# A minibinder for a Pseudomonas lipocalin-like domain-containing protein

Target, a lipocalin-like domain-containing protein from Pseudomonas: MALVAVLSGIATIYATFHETNPNNPRFIGRWTTDYTYPITNGTFEFKGMTEYFRNGRYNVNGIVFVDGTVEAKPYRLEYSVNGAGSWTADSSLLSFTLADMKSIPKSYVINGTAISPSLVAKFAGPSLPNFSDGLASGASDELKILMINDNEITLEGKDPAGNAFTLQTYRQH

Starting binder: MSFRELREEIRARHPDLDDREVTRLAYLVYYLEAEHEPSSFYFILRFFARASGESLETFKRRILELVRE

The predicted pose of the binder on its target:
Amino acid sequence: MALVAVLSGIATIYATFHETNPNNPRFIGRWTTDYTYPITNGTFEFKGMTEYFRNGRYNVNGIVFVDGTVEAKPYRLEYSVNGAGSWTADSSLLSFTLADMKSIPKSYVINGTAISPSLVAKFAGPSLPNFSDGLASGASDELKILMINDNEITLEGKDPAGNAFTLQTYRQH
Amino acid sequence: MSFRELREEIRARHPDLDDREVTRLAYLVYYLEAEHEPSSFYFILRFFARASGESLETFKRRILELVRE
Repeated sequence: MALVAVLSGIATIYATFHETNPNNPRFIGRWTTDYTYPITNGTFEFKGMTEYFRNGRYNVNGIVFVDGTVEAKPYRLEYSVNGAGSWTADSSLLSFTLADMKSIPKSYVINGTAISPSLVAKFAGPSLPNFSDGLASGASDELKILMINDNEITLEGKDPAGNAFTLQTYRQH
Repeated sequence: MSFRELREEIRARHPDLDDREVTRLAYLVYYLEAEHEPSSFYFILRFFARASGESLETFKRRILELVRE
């Protein structure tokens, strides 16, 4: 039930079939966004772009920032992320499934001290959790379509605690 | 082993690290071997140990192994 965060790994295979999809053609195209939601003792933010294709696939890429505190000390993590999956939409709901996601840590600042991700990888690499807890291939989410026109989409999702939040996306021409 | 020798050893074993990373790792090794008083690096290690679900001792051992096999 994770907000897919529109974050996923690199697309590997683009299934080629001749079909007329999508359910709501206004989604087709590239859309930029910058949204946040609360997490335990912190904030998640995604800045990026989602491209919805006519064949029912989407790609997403951008930067994730995670800010928070541990033992009353601040931290900030930054990841470059790329994702792909499938989508459908009617007049009221956007549904999507995450097929692949890749995240690359770009910055760790822990209590004001920067430590490079490449150094951290040498002692914590495979053990280090990703920023999206429980995100797996095939994860799905549904967002309510609050408004959609040719230039803007407003969606409502649920954060990990189940609270509603809204996000705005703007068509990139 | 002197700090200079630590840096040279790290440089030889981890040519992918830049000078700042080499120096940072040398400090981590130096503090861990000396059992020096707590520092900002110990908090950084605790942070990642908590995030990974691993013990601080496991991370300390791995860091020392990067230099000393």

All structures and binding changes described here were computed, not measured.

## Binder helices 3 and 4

Step 1 was F47Y/R62Y/L66K. Binder F47 lay against target V70, Y75, L77 and I110, R62 hydrogen-bonded to the backbone of target F123, and L66 touched target K122. Predicted binding was much weaker, with no reliable placement of the binder. A hydroxyl among nonpolar groups, or a lysine beside a lysine, may have been costly.

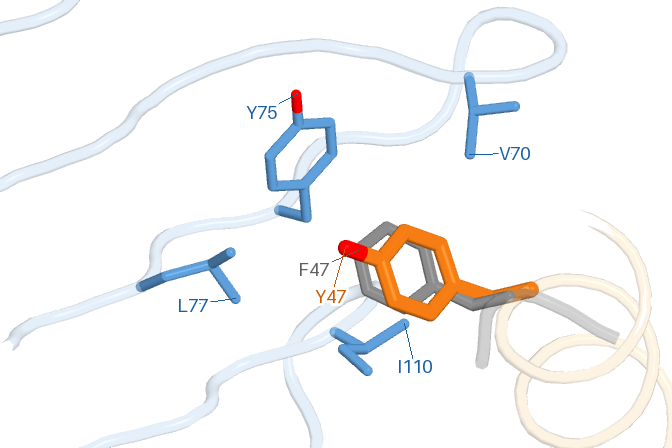
F47Y is shown with target V70, Y75, L77 and I110, the old side chain in gray, the new in orange and the target in blue. Only one of the repeated predictions is pictured each time, with dashes for its possible hydrogen bonds; the text counts only contacts that most of the models share.

Step 2, E54M/I63V, replaced a glutamate hydrogen-bonded to target S127 and an isoleucine resting on target F123. Predicted binding weakened. Binder V63 still reached F123, but M54 only grazed target A124 and S127, so the lost hydrogen bond may have contributed.

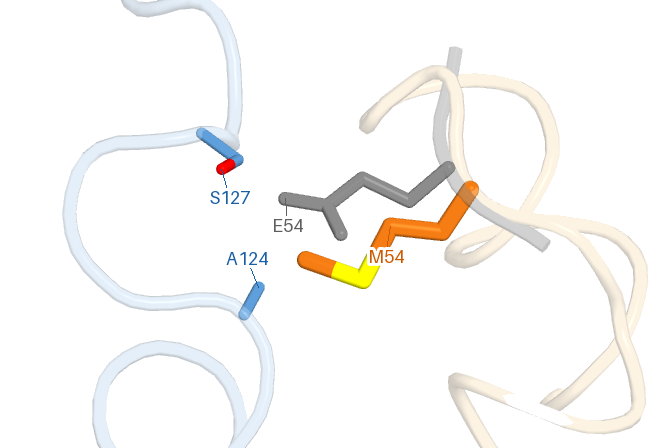
E54M is shown beside target A124 and S127.

Step 3 combined S40T/A51V/S52Q. Binder S40 had no lasting contact, while A51 touched target P129 and S52 touched target S127. Predicted binding was essentially unchanged, and the starting sequence remained the working design. T40 and Q52 formed hydrogen bonds to target N111 and the target A124 backbone, respectively, and V51 kept its contact. Binder E54 lost its bond to S127, perhaps offsetting the gains.

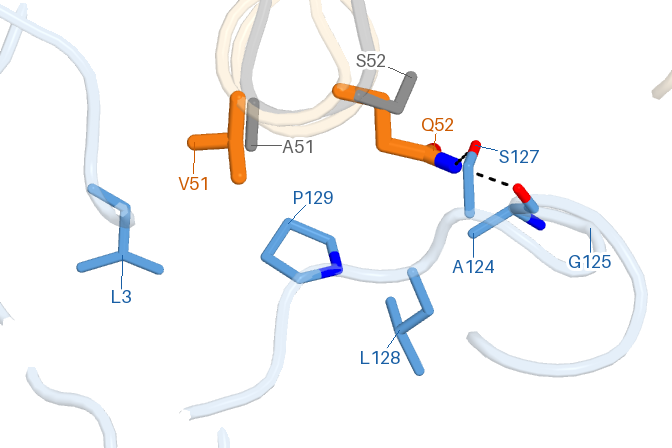
S52Q and A51V appear with target A124, S127, L128 and P129.

In step 4, F43Y/R62G changed a ring touching target E71, K73, I110 and N111, and the arginine against target F123. The result was weaker predicted binding. Binder Y43 kept only target K73, and G62 made no steady contact. Either loss could account for the drop.

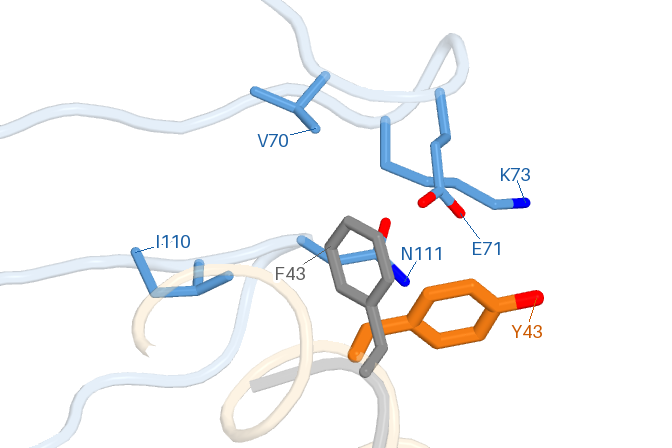
F43Y is drawn among target V70, E71, K73, I110 and N111.

## Binder helix 2 and the target's nonpolar surface

Step 5, L25Q/E54P, altered the leucine against target L119 and the hydrogen-bond partner of target S127. Predicted binding fell sharply, and the complex could not be modelled with confidence. Glutamine plausibly suited a leucine neighbour poorly, and proline may have distorted the binder's loop.

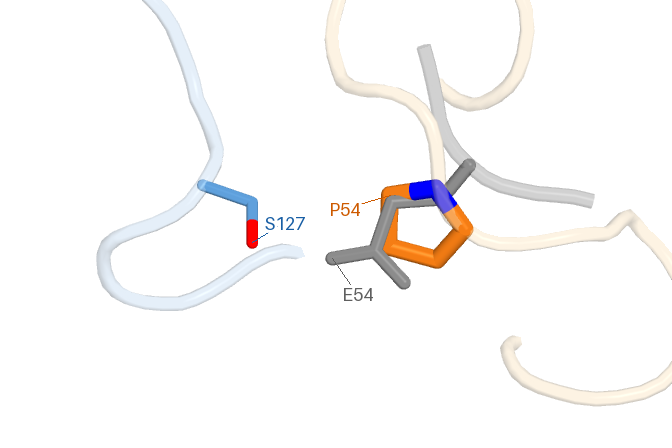
E54P is shown next to target S127.

Step 6 tried E21L/L25V/F47H. Binder E21 hydrogen-bonded to target S116, L25 met target L119, and F47 covered the patch around target Y75 and L77. Predicted binding was far weaker, and the binder's position was uncertain. Leucine cannot make that side-chain hydrogen bond, and the smaller, polar histidine probably matched the patch badly.

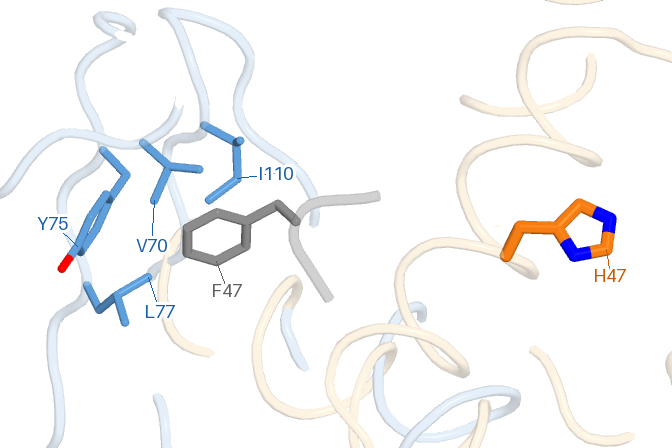
F47H, overlaid on the working design's pose, is shown with target V70, Y75, L77 and I110.

In step 7, L25A/R46Q/F47I changed the same two nonpolar residues and an arginine salt-bridged to target E71. Much weaker predicted binding followed, without a trustworthy pose. Losing a charge pair while shrinking two nonpolar side chains likely removed too much of the interface.

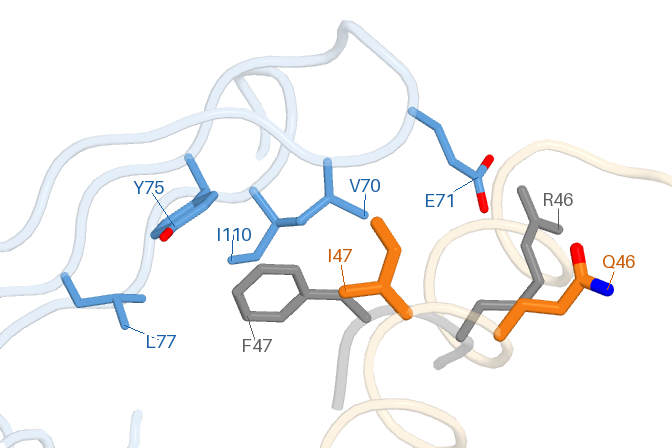
F47I and R46Q, overlaid on the working design's pose, appear with target V70, E71, Y75, L77 and I110.

Step 8, E21D/F47R/L66I, changed the binder residues facing target S116, the Y75 patch and K122, respectively. Predicted binding dropped steeply, leaving no dependable model of the contacts. Placing arginine's charge against a nonpolar surface was a plausible cause, though it was not tested alone.

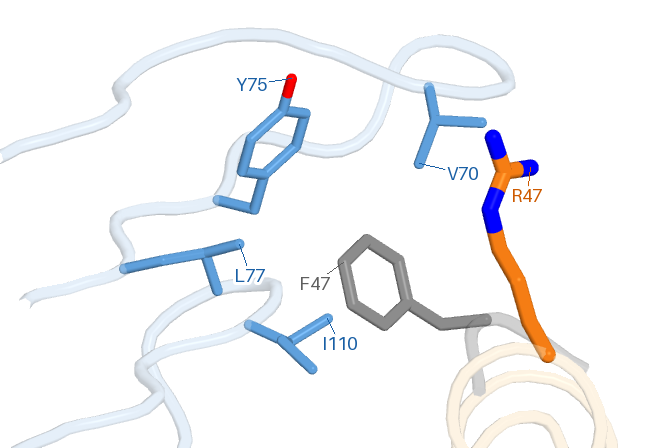
F47R is drawn with target V70, Y75, L77 and I110.

## Contacts around the target's helix

Step 9 was H14S/R46F/F59L. Binder H14 hydrogen-bonded to target K122, R46 paired with target E71, and F59 lay against target F123 and A124. Predicted binding became weaker. L59 kept both partners, but S14 lost its contact and F46 touched E71 without a salt bridge. The missing polar interactions were the likeliest explanation.

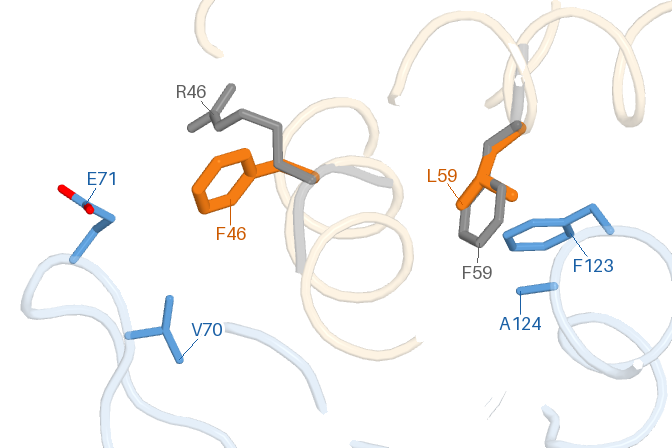
F59L and R46F are shown with target V70, E71, F123 and A124.

Step 10, H14Y/F47V, replaced the histidine bonded to target K122 and the ring on the target's Y75 patch. This gave far weaker predicted binding and no settled pose. Valine was probably too small to span the patch, although the bulkier tyrosine may also have interfered.

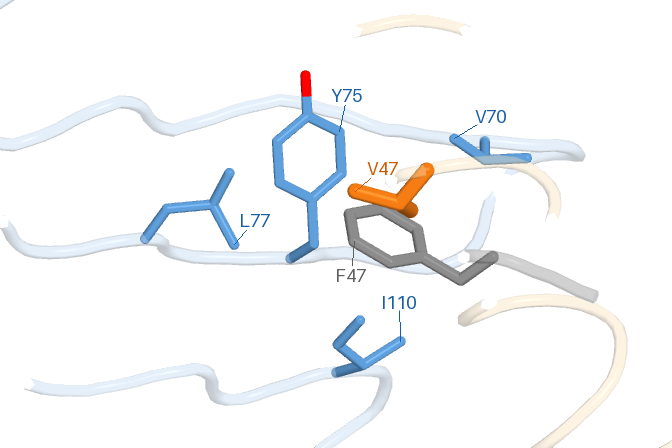
F47V appears with target V70, Y75, L77 and I110.

In step 11, E21K/F43E/F59L changed the binder's partner for target S116, its ring beside target E71 and I110, and its ring against target F123. Predicted binding weakened greatly, and the binder could not be placed reliably. Binder E43 would have traded an aromatic surface for a negative charge near target E71, which may have repelled it.

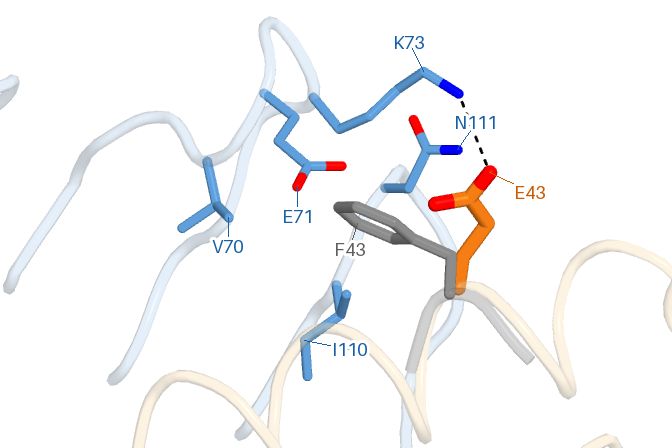
F43E is shown among target V70, E71, K73, I110 and N111.

Step 12, E21D/S52A/I63V, shortened binder residues touching target S116, S127 and F123, respectively. Predicted binding was stronger, and this became the working design. D21 kept the hydrogen bond to S116 and met target L119, A52 added contact with target L128, and V63 stayed on F123. Binder R62 moved its hydrogen bond from the F123 backbone to S127.

The smaller side chains may have allowed a closer fit, but none could be credited alone. E21D and I63V had each appeared earlier in variants with weaker predicted binding, a reminder that a combination's result says little about any one member.

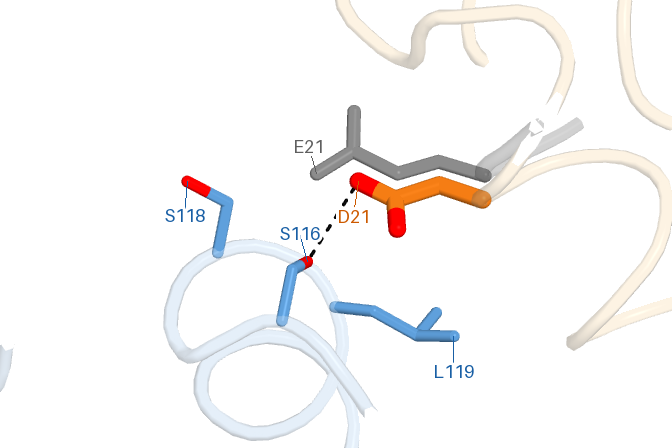
E21D is drawn with target S116, S118 and L119.

## Binder helix 3 and its neighbours

Step 13 added F47L/L66M to the new working design, at the positions facing the target's Y75 patch and K122. Predicted binding was much weaker, with no credible pose. Both replacements were nonpolar, suggesting that shape mattered too, perhaps the flat ring of binder F47.

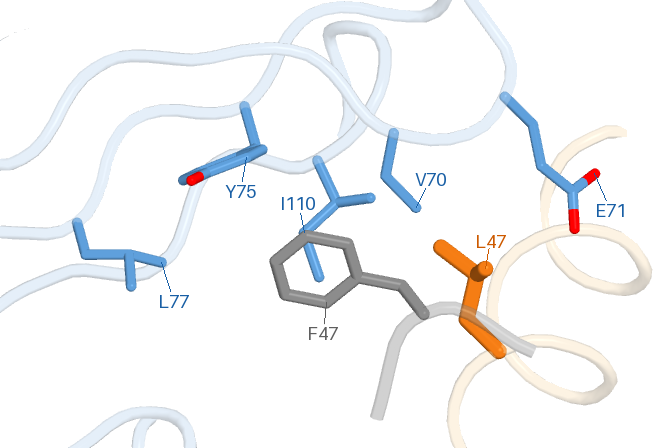
F47L is shown with target V70, E71, Y75, L77 and I110.

Step 14, L25K/I44F, changed the leucine on target L119 and an isoleucine nestled against target I110, T113 and I115. A large loss of predicted binding followed, and the pose was unresolved. Lysine may have brought charge into a nonpolar contact, or phenylalanine may have crowded its neighbours.

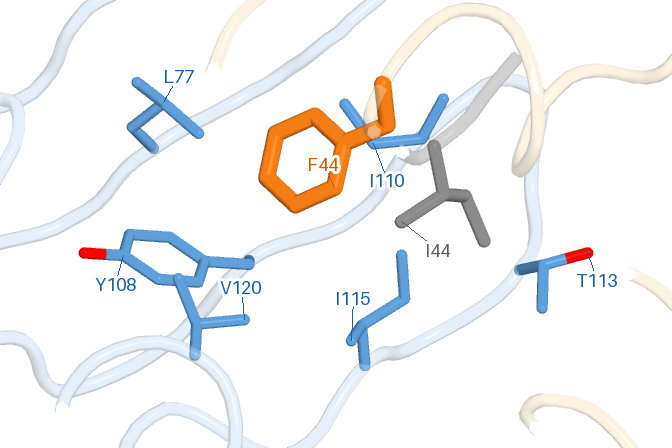
I44F appears among target L77, Y108, I110, T113, I115 and V120.

Step 15 was L25E/F48M. Binder L25 touched target L119, while F48 sat among target Y108, I110, I115, V120 and L128. Predicted binding again came out far weaker, without a reliable model. Glutamate likely suited L119 poorly, and flexible methionine may not have filled the ring's place.

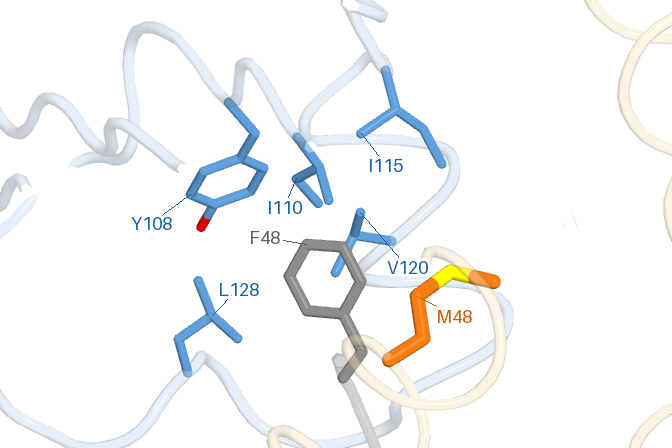
F48M is drawn with target Y108, I110, I115, V120 and L128.

In step 16, F43H/L45Y/F48I replaced the ring by target K73 and I110, a leucine touching target F123, and the ring by target Y108 and V120. Predicted binding declined sharply, and no pose was convincing. Altering so much of helix 3's nonpolar face probably spoiled its fit.

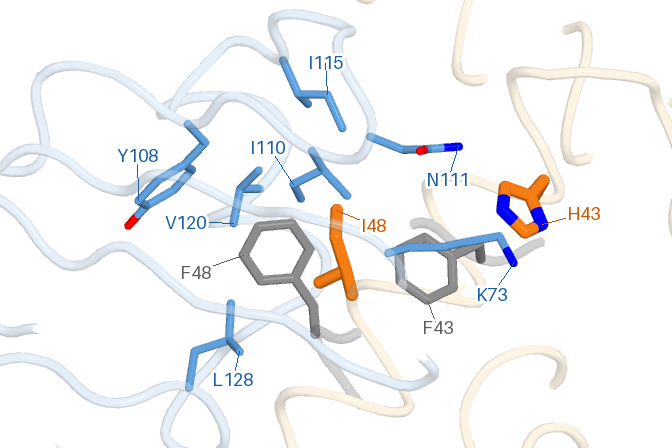
F48I and F43H are shown with target K73, Y108, I110, N111, I115, V120 and L128.

Step 17 tried I44L/R62F/L66P. Binder I44 met target I110, T113 and I115, R62 touched target F123 and hydrogen-bonded to target S127, and L66 touched target K122. Predicted binding was far weaker and the placement uncertain. Proline may have disrupted helix 4, and phenylalanine could not supply arginine's hydrogen bond, so the effect of I44L stayed unknown.

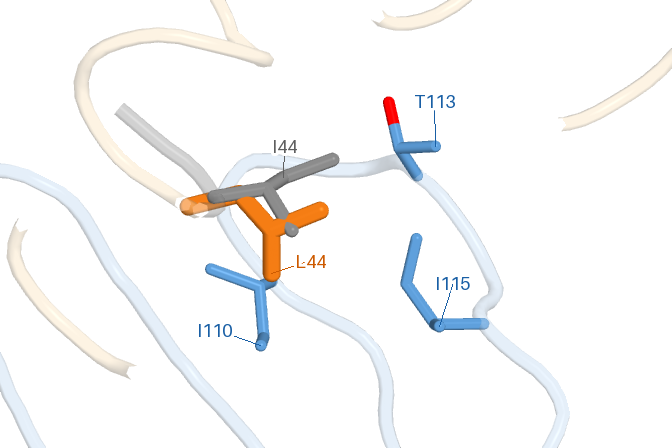
I44L appears with target I110, T113 and I115.

## The target's loop from N111 to S116

Step 18 was R24N/S40N. Binder R24 hydrogen-bonded to the target A114 backbone and touched target L119, whereas S40 only brushed target T113. Predicted binding strengthened, and both mutations were kept. N24 retained the A114 bond but left L119. N40 hydrogen-bonded to target N111, including its backbone, and to T113. Binder F41 also reached T113, and R62 regained its bond to the target F123 backbone.

Asparagine's amide can both donate and accept hydrogen bonds, which probably suited this polar loop, though neither mutation was tested separately.

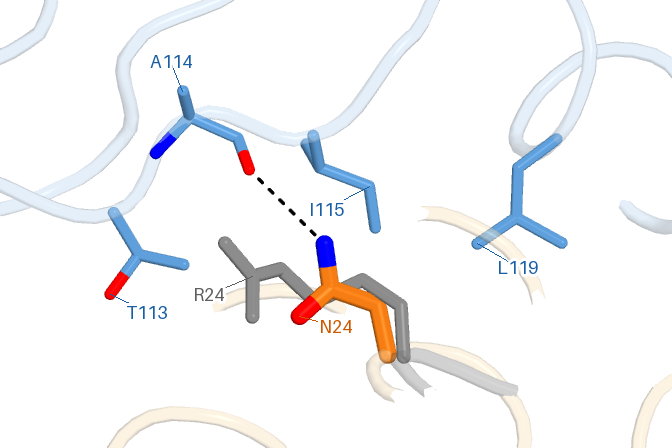
R24N is shown with target T113, A114, I115 and L119.

## The complex and the target's preferences

The best design came from step 18 and carried E21D/R24N/S40N/S52A/I63V. Its predicted binding was much stronger than that of the starting binder, and its interface was modelled with confidence.

Final binder: MSFRELREEIRARHPDLDDRDVTNLAYLVYYLEAEHEPSNFYFILRFFARAAGESLETFKRRVLELVRE

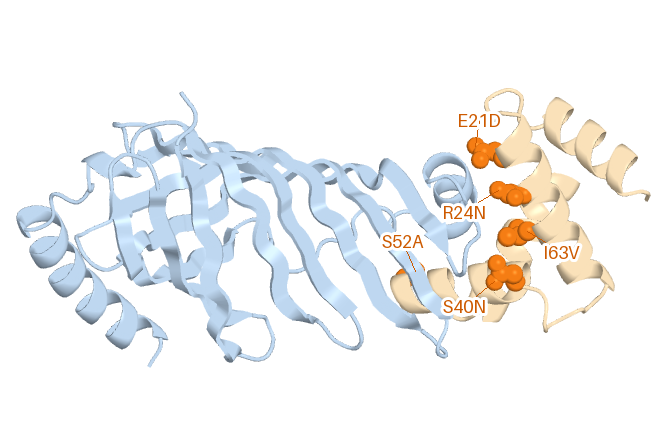
The whole final complex is shown with the target in pale blue, the binder in pale orange and the side chains that differ from the start as orange spheres.

The predictions favored a nonpolar core on binder helix 3: phenylalanines at 43, 47 and 48 and isoleucine at 44, covering the target surface around V70, Y75, L77, Y108, I110 and I115. They also favored keeping binder L25 against target L119. Every variant that changed binder position 25, 44, 47 or 48 had much weaker predicted binding, although each carried other mutations too.

Around that core, the favored design had short polar side chains at binder 21, 24 and 40 to hydrogen-bond with the target's loop, and a small alanine at 52. Binder R46 and R50 paired with target E71, while H14 and D16 engaged target K122. Binder L45, F59, R62 and V63 surrounded target F123.

With the caveat that mutations were always combined, the predictions argued against putting charged or polar groups into the nonpolar core, shrinking its aromatic rings, introducing proline in or just before helix 4, and removing the polar partners of target E71 and K122.